Biochemist: The target is a sulfurtransferase from Rhodospirillales: MMGEVYPRLGDCRITMGGIIECSPIEAKEWLDSGELVLIDVREDNELVHSRVPGAVHIPMSRFNPDNLPLSRGKKVAFLCAQGIRSYQVGEYLVINGLLDEAYNITGGLAAWMQANIPITKL

The starting nanobody, numbered sequentially along its chain, is: QVQLVETGGGLVQPGGSLRLSCTASGFSFDSNSLTWYRQAPGKQRELVAVIHLQFNSENYTDSVRGRFTISRDNTKNMVYLQMNSLKPEDTAVYYCNVHGSDSWGQGTQVTVSS

Co-folded model of the target and the binder:
Amino acid sequence: MMGEVYPRLGDCRITMGGIIECSPIEAKEWLDSGELVLIDVREDNELVHSRVPGAVHIPMSRFNPDNLPLSRGKKVAFLCAQGIRSYQVGEYLVINGLLDEAYNITGGLAAWMQANIPITKL
Amino acid sequence: QVQLVETGGGLVQPGGSLRLSCTASGFSFDSNSLTWYRQAPGKQRELVAVIHLQFNSENYTDSVRGRFTISRDNTKNMVYLQMNSLKPEDTAVYYCNVHGSDSWGQGTQVTVSS
Repeated sequence: MMGEVYPRLGDCRITMGGIIECSPIEAKEWLDSGELVLIDVREDNELVHSRVPGAVHIPMSRFNPDNLPLSRGKKVAFLCAQGIRSYQVGEYLVINGLLDEAYNITGGLAAWMQANIPITKL
Repeated sequence: QVQLVETGGGLVQPGGSLRLSCTASGFSFDSNSLTWYRQAPGKQRELVAVIHLQFNSENYTDSVRGRFTISRDNTKNMVYLQMNSLKPEDTAVYYCNVHGSDSWGQGTQVTVSS
């Protein structure tokens, strides 16, 4: 990530595309405290093996901003397998004014699992 | 190795036009997103235009909206930036890149001067 500004809280940093990159640990804390809506943008076939508890599934291939489960006062974060697709979704929304602020889970599900945060295996 | 090559810059008068091209060497543009950036002397690099193919969407920073057009040739591994109605404040080195890459090309110089 080039030209990023690092926020003062945890591992979050702001990209040139206006996206806030955050660690799975920070996101898990917000999810547990009710401060975060977490969106899994992986495709259906990826979720047959694993899911993040509490995440809402909206696959990138049929992504519609109208279906975002926004809640007043909550952060909205996007997750995919490695953090690339989810970044593109967040960037699209922010740059086009469809969402005021978007977080991306740096490293996606891979980083989530490396942090030993529980997942649901199916 | 990812290598990004920007071409098409040059010296133009205010009101002129240029078309920049971006190609990647060492991999194809498989990303659904590509961004043009620019950096003027003494300033931070800034986003200029972005294309999100998966959303059929293009967007621009406010200072170039209506003057610049980003596009991709789906039959070639190329992305373009058409720059019209150029102003002196558009003078900068222009770069293309994709999210997830920490490699930058040499850029292409655009100079708008009378």

Structural biologist: Every structure and every effect on binding here is computed, not measured.

Biochemist: What does S33Y+V50T+H99Y do?

Structural biologist: Predicted affinity is far lower. Binder Ser33 in CDR1 rests against target Gln88, Val50 in CDR2 against target Ile95, and His99 in CDR3 against target Ile84 and Tyr87. The mutant has no reliable placement, so crowding by Tyr33 is only a guess.

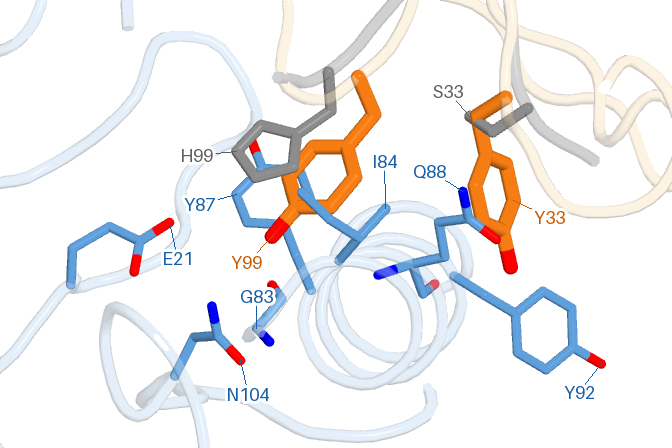
S33Y and H99Y overlaid on the starting pose near target Ile84, Tyr87 and Gln88, with old side chains gray, new ones orange and target residues blue. The close-ups each come from a single predicted structure, whose polar contacts are dashed; the text goes by what most predictions agree on, which may be fewer bonds.

Biochemist: And Q54V+H99Y?

Structural biologist: The prediction is essentially level, so the starting design stays. In CDR2, Val54 touches target Met60 as glutamine did. Tyr99 keeps histidine's contacts and adds a hydrogen bond to target Glu21, without a net gain. That tolerance points to the other swaps in the previous mutant.

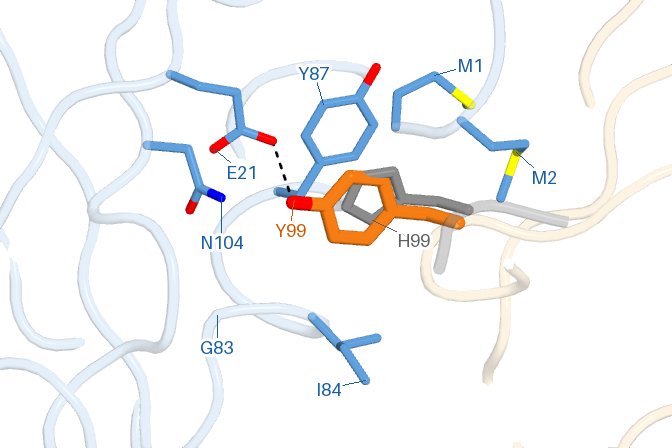
H99Y beside target Glu21, Ile84 and Tyr87.

Biochemist: How does S31E+H52F+Q54L fare?

Structural biologist: It comes out ahead in the prediction and becomes the incumbent. Glu31 forms a salt bridge with target Arg85. Phe52 gives up histidine's hydrogen bond to target Glu91 but lies against Gln88, Glu91, Tyr92 and Ile95, while Leu54 reaches beyond target Met60 to Arg85 and Gln88. The pose shifts, and binder Ser33 now bonds to Glu91. Better nonpolar burial may help, though the swaps cannot be separated.

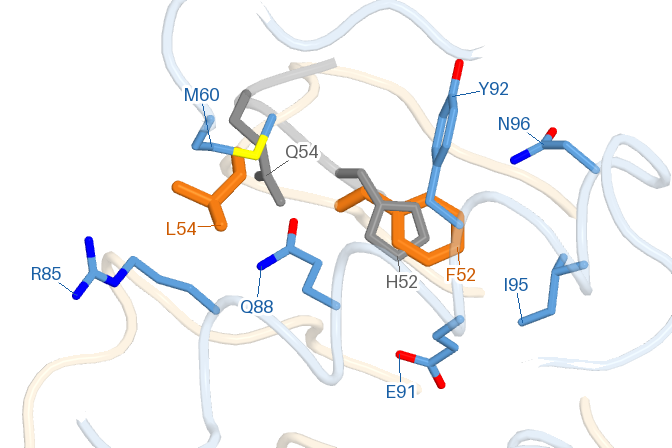
H52F and Q54L among target Met60, Gln88, Tyr92 and Ile95.

Biochemist: What about D30S+N32Y+L53P?

Structural biologist: This is computed to be unfavorable. Binder position 30 makes no lasting contact either way. Tyr32 meets target Ile84, but the backbone hydrogen bonds from binder Asn32 and Leu53 to target Gln88 disappear. Proline lacks an amide hydrogen and restricts the loop, which may contribute.

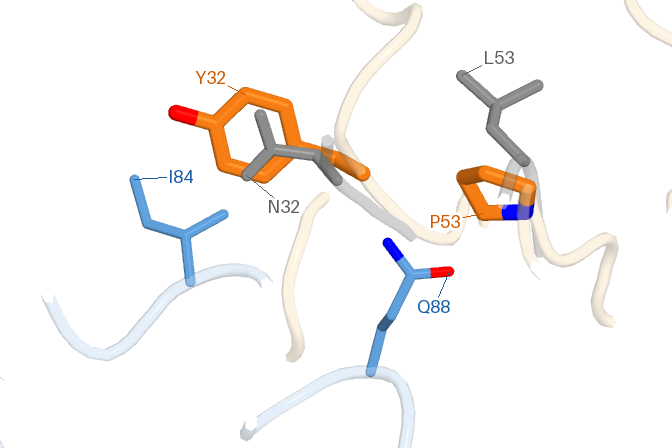
N32Y and L53P near target Ile84 and Gln88.

Biochemist: Suppose we take F52D+L54W.

Structural biologist: It falls far behind in the prediction. Asp52 hydrogen-bonds to target Gln88 but abandons Tyr92 and Ile95, and its charge probably sits poorly near target Glu91. Trp54 trades target Arg85 and Gln88 for Ser61 and a bond to Met60's backbone as the pose shifts. The new polar contacts apparently cannot replace the lost packing.

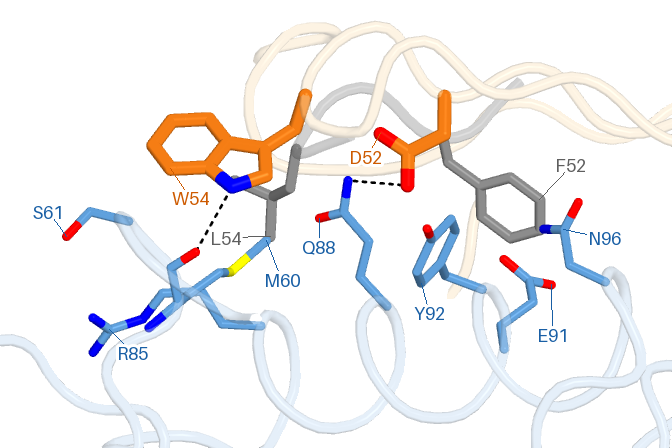
F52D and L54W around target Met60, Ser61, Gln88 and Glu91.

Biochemist: What happens with S33T+L54R+F55Y?

Structural biologist: Computed affinity drops sharply, and the docking is uncertain. The incumbent's Ser33 bonds to target Glu91, while Leu54 and Phe55 cover a largely hydrophobic patch including target Met60, Phe63, Val89 and Tyr92. Arg54 would bring positive charge there, close to target Arg85, making it a plausible culprit.

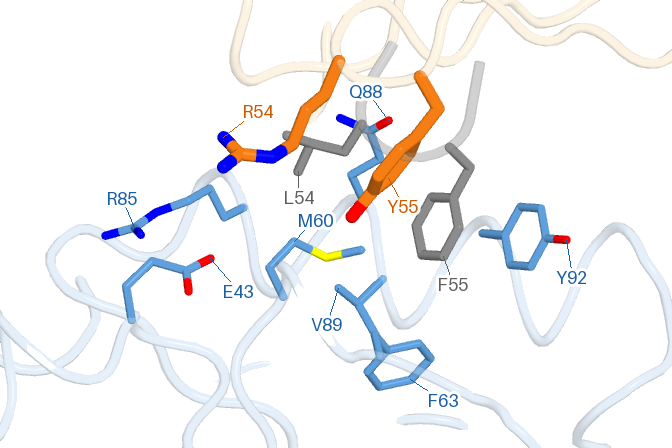
L54R and F55Y overlaid on the earlier pose near target Met60, Phe63 and Arg85.

Biochemist: And S33N+H99G?

Structural biologist: Predicted affinity is higher, making this the incumbent. Asn33 keeps serine's bond to target Glu91 and adds hydrogen bonds to Gln88's side chain and backbone; an amide suits this spot because it both donates and accepts. Gly99 sheds histidine's packing against target Ile84 and Tyr87, perhaps allowing the accompanying pose shift. Binder Leu47 now meets target Ile95, while Glu31 leaves target Arg85.

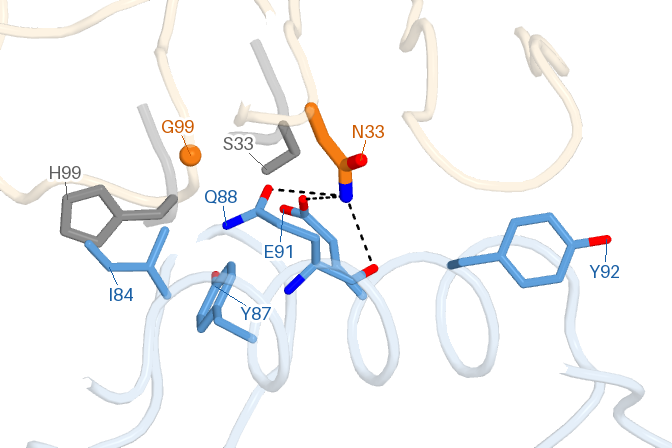
S33N and H99G near target Tyr87, Gln88 and Glu91.

Biochemist: Where does N33R+F52E+L54I land?

Structural biologist: Far behind in the prediction, with no trustworthy pose. Long, charged arginine replaces Asn33 at target Gln88, and glutamate replaces the ring against target Tyr92 and Ile95. Either could be costly, as could reshaping Leu54, which now lies against target Met60, Phe63, Val89 and Tyr92.

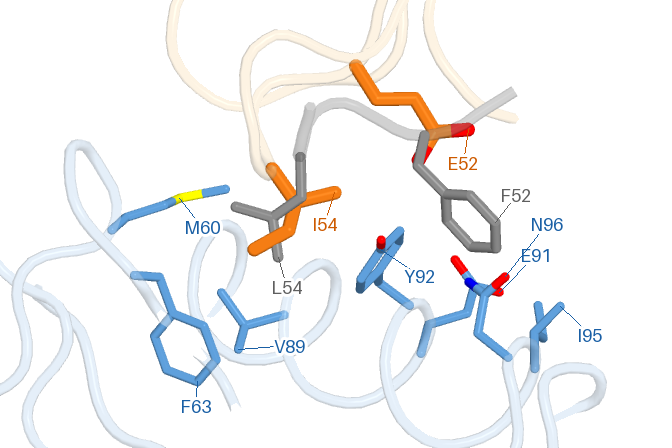
F52E and L54I with target Met60, Phe63, Tyr92 and Ile95.

Biochemist: How about E31T+L53V+G100S?

Structural biologist: Predicted affinity hardly moves, and the incumbent stays. Thr31 only grazes target Ile84 and Gln88, as glutamate did, so the acid now looks dispensable. Val53 keeps leucine's contact with target Met60 but loses Gln88, and Ser100 settles against target Tyr87.

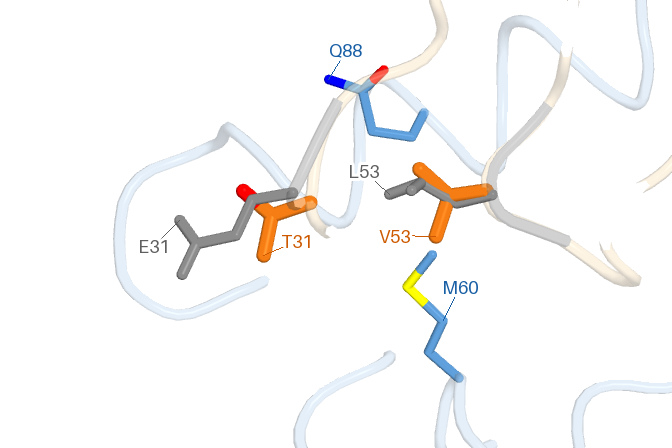
E31T and L53V near target Met60 and Gln88.

Biochemist: What comes of N32Y+L34M+L53V?

Structural biologist: It is computed to be favorable and takes over as incumbent. Tyr32 lays its ring against target Ile84 and Gln88, which asparagine only brushed. Met34, like leucine, makes no steady target contact, and Val53 still touches target Met60. The broader ring may help, but N32Y also appeared in a losing mutant, so context seems to matter.

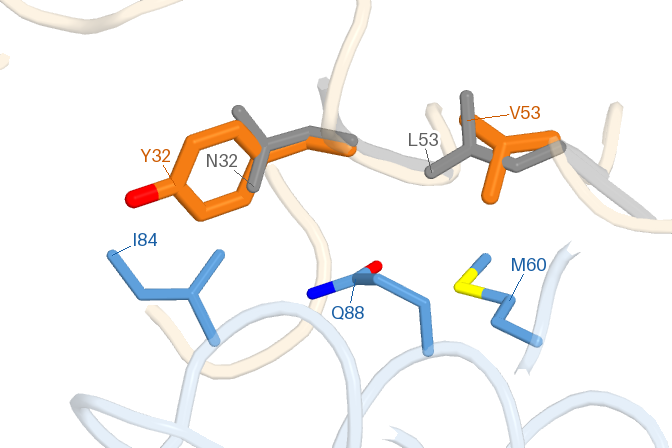
N32Y and L53V beside target Met60, Ile84 and Gln88.

Biochemist: And N33L+F52H+N59F?

Structural biologist: Predicted affinity is much lower, and the model cannot place the mutant reliably. Leucine cannot supply Asn33's hydrogen bonds to target Gln88 and Glu91, nor phenylalanine Asn59's bond to target Asn96. His52 also puts a more polar ring at target Tyr92 and Ile95.

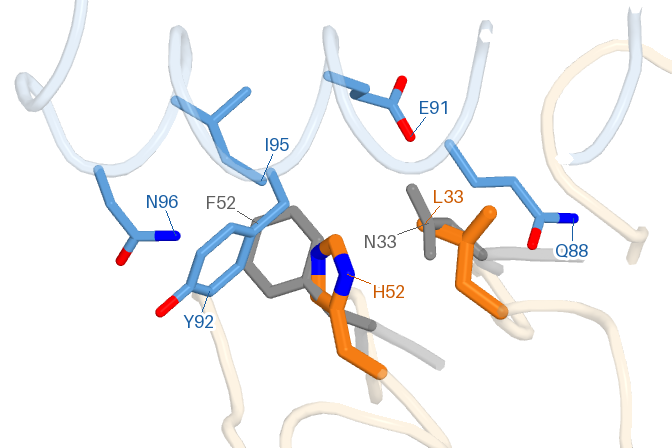
N33L and F52H among target Gln88, Glu91, Tyr92 and Ile95.

Biochemist: What does F52L+G99P give?

Structural biologist: A strongly unfavorable computed result, without a dependable pose. Leucine lacks the flat face Phe52 offers target Tyr92, Ile95 and Asn96. Gly99's backbone bonds to target Gln88 in the incumbent, and rigid proline could disrupt that.

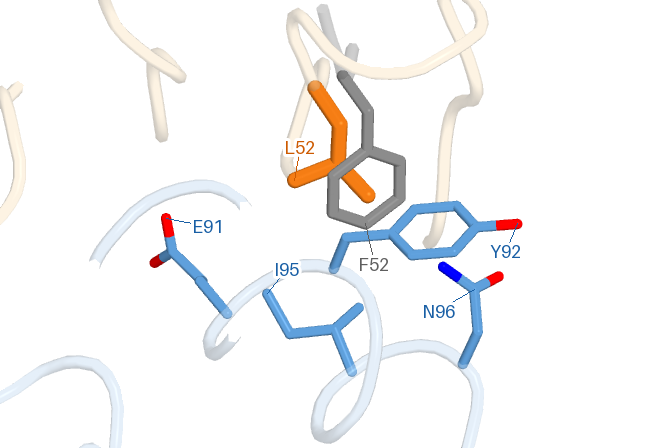
F52L near target Tyr92, Ile95 and Asn96.

Biochemist: Consider Y32N+F52Y+F55P.

Structural biologist: That comes out far behind in the prediction, its placement unresolved. It removes the binder's rings at target Ile84 and at target Phe63, Pro65 and Tyr92, and adds a hydroxyl at position 52. Pro55 might also distort CDR2.

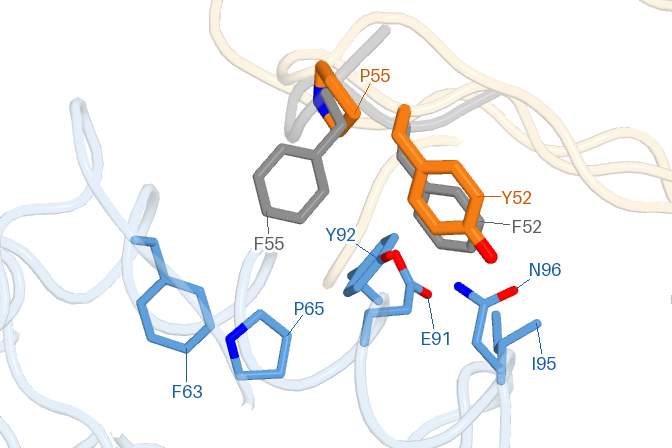
F52Y and F55P overlaid on the earlier pose near target Phe63, Pro65, Tyr92 and Ile95.

Biochemist: How does N59F+G100A+D102Q compare?

Structural biologist: It is about even in the prediction and is not kept. Phe59 exchanges the hydrogen bond to target Asn96 for contact with Ile95. Ala100 rests on target Tyr87, and Gln102 loses aspartate's salt bridge to target Arg13. Either these peripheral contacts matter little or gains offset losses.

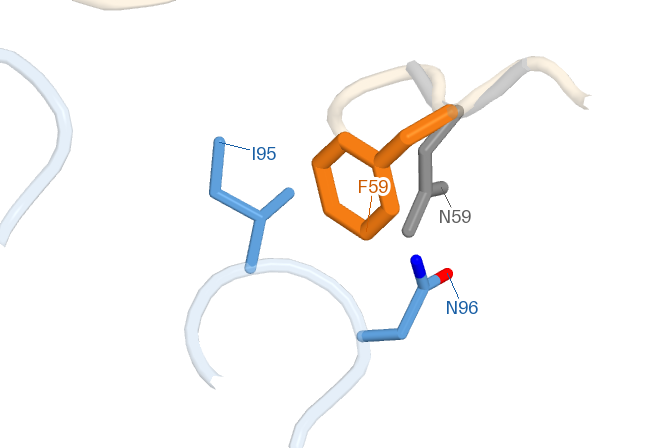
N59F beside target Ile95 and Asn96.

Biochemist: And N33S+F55G?

Structural biologist: Computed affinity falls steeply, with no convincing docking. Serine is too short to be likely to reproduce Asn33's network at target Gln88, and glycine removes the whole side chain covering target Phe63, Pro65 and Tyr92.

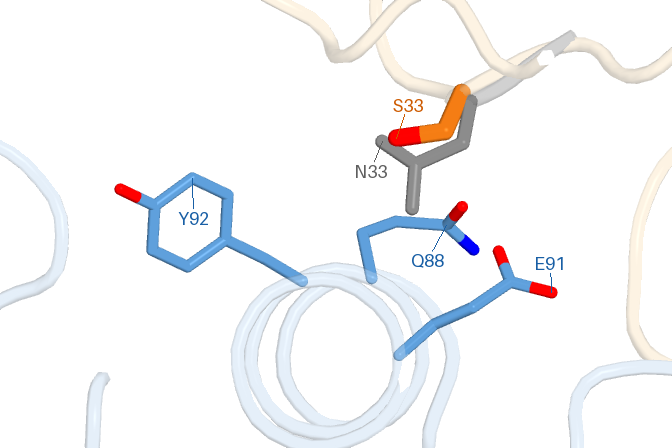
N33S overlaid on the earlier pose near target Gln88 and Glu91.

Biochemist: What about Y32Q+F55I+D102N?

Structural biologist: It is computed to be very unfavorable. Gln32 retains tyrosine's contacts with target Ile84 and Gln88, but Ile55 reaches only target Tyr92, losing Phe63 and Pro65. Asn102 drops the salt bridge to target Arg13. Since an earlier mutant tolerated that loss, the missing ring at 55 is the stronger suspect.

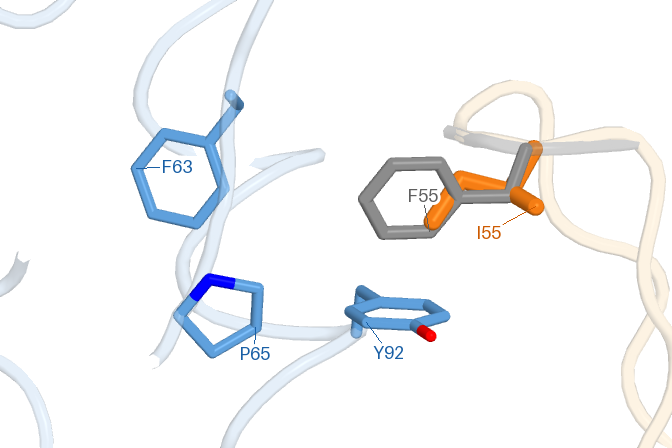
F55I with target Phe63, Pro65 and Tyr92.

Biochemist: How does F52W+L54N+N59L do?

Structural biologist: Predicted affinity is far lower, and the pose is undetermined. Tryptophan may be too large for Phe52's place at target Tyr92 and Ile95. Asn54 would put a polar amide against target Met60 and Phe63, and Leu59 cannot keep asparagine's bond to target Asn96.

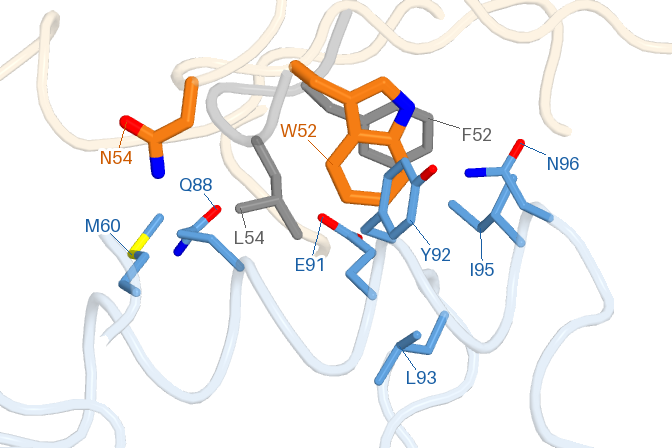
F52W and L54N overlaid on the earlier pose near target Met60, Tyr92 and Ile95.

Biochemist: And N33S+L54I+G99Q?

Structural biologist: It comes out behind in the prediction. Ser33 still bonds to target Glu91 but loses the bonds to Gln88. Ile54 keeps target Met60 while trading Phe63 and Tyr92 for Gln88 and Val89. Gln99 adds hydrogen bonds around target Ile84, Tyr87 and Gln88, yet binder Phe52 leaves target Ile95 and Asn96. Its bulk may work against the incumbent's fit.

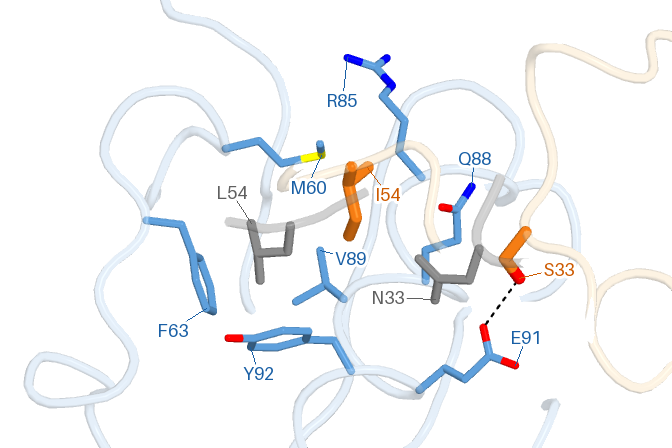
N33S and L54I among target Met60, Phe63, Gln88 and Glu91.

Biochemist: What does Y32N+F55Y do?

Structural biologist: The prediction is roughly unchanged, so the incumbent stands. Asn32 gives up target Ile84 but hydrogen-bonds to Gln88. Tyr55 stays against target Tyr92 and replaces the packing at Phe63 and Pro65 with a bond to Phe63's backbone. Either aromatic ring seems acceptable at 55, and Tyr32 looks replaceable.

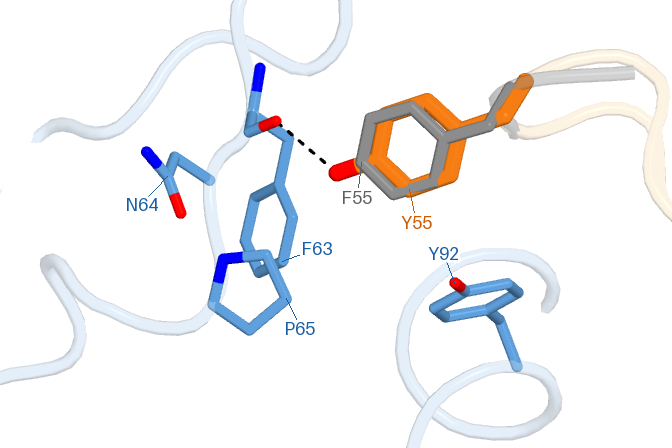
F55Y near target Phe63, Pro65 and Tyr92.

Biochemist: Which design is best overall?

Structural biologist: The one carrying S31E+N32Y+S33N+L34M+H52F+L53V+Q54L+H99G, which has a confidently modelled interface and far higher predicted affinity than the start: QVQLVETGGGLVQPGGSLRLSCTASGFSFDEYNMTWYRQAPGKQRELVAVIFVLFNSENYTDSVRGRFTISRDNTKNMVYLQMNSLKPEDTAVYYCNVGGSDSWGQGTQVTVSS

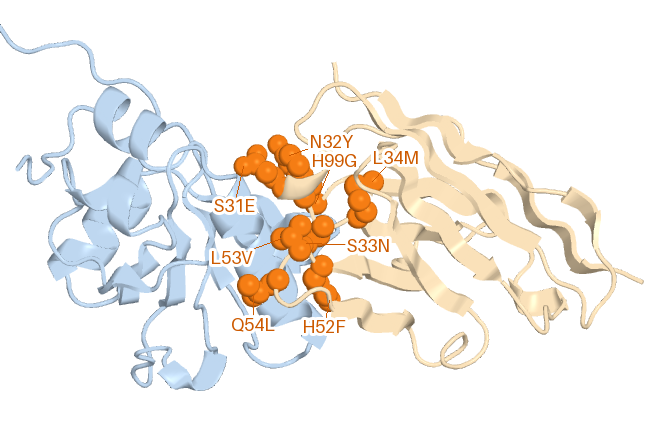
The final complex, with the target pale blue, the binder pale orange and side chains changed from the start as orange spheres.

Biochemist: So what does this target want from a binder?

Structural biologist: The predictions favor hydrophobic cover from CDR2 beside a compact polar anchor from CDR1. That means binder Phe52 against target Tyr92 and Ile95, Leu54 against target Met60 and Phe63, an aromatic ring at 55 on target Tyr92, and Asn33 bonded to target Gln88 and Glu91. Glycine at 99 accompanies that anchor well. Framework Tyr37 and Trp104 cover target Met16, and Leu47 and Val50 meet target Ile95. Binder positions 31, 32, 59, 100 and 102 look more forgiving.

The predictions disfavor charge at binder 52 or 54, bulky residues at 33, losing the ring at 55, and proline in these contact loops. Every swap was tested alongside others, so these preferences remain inferences.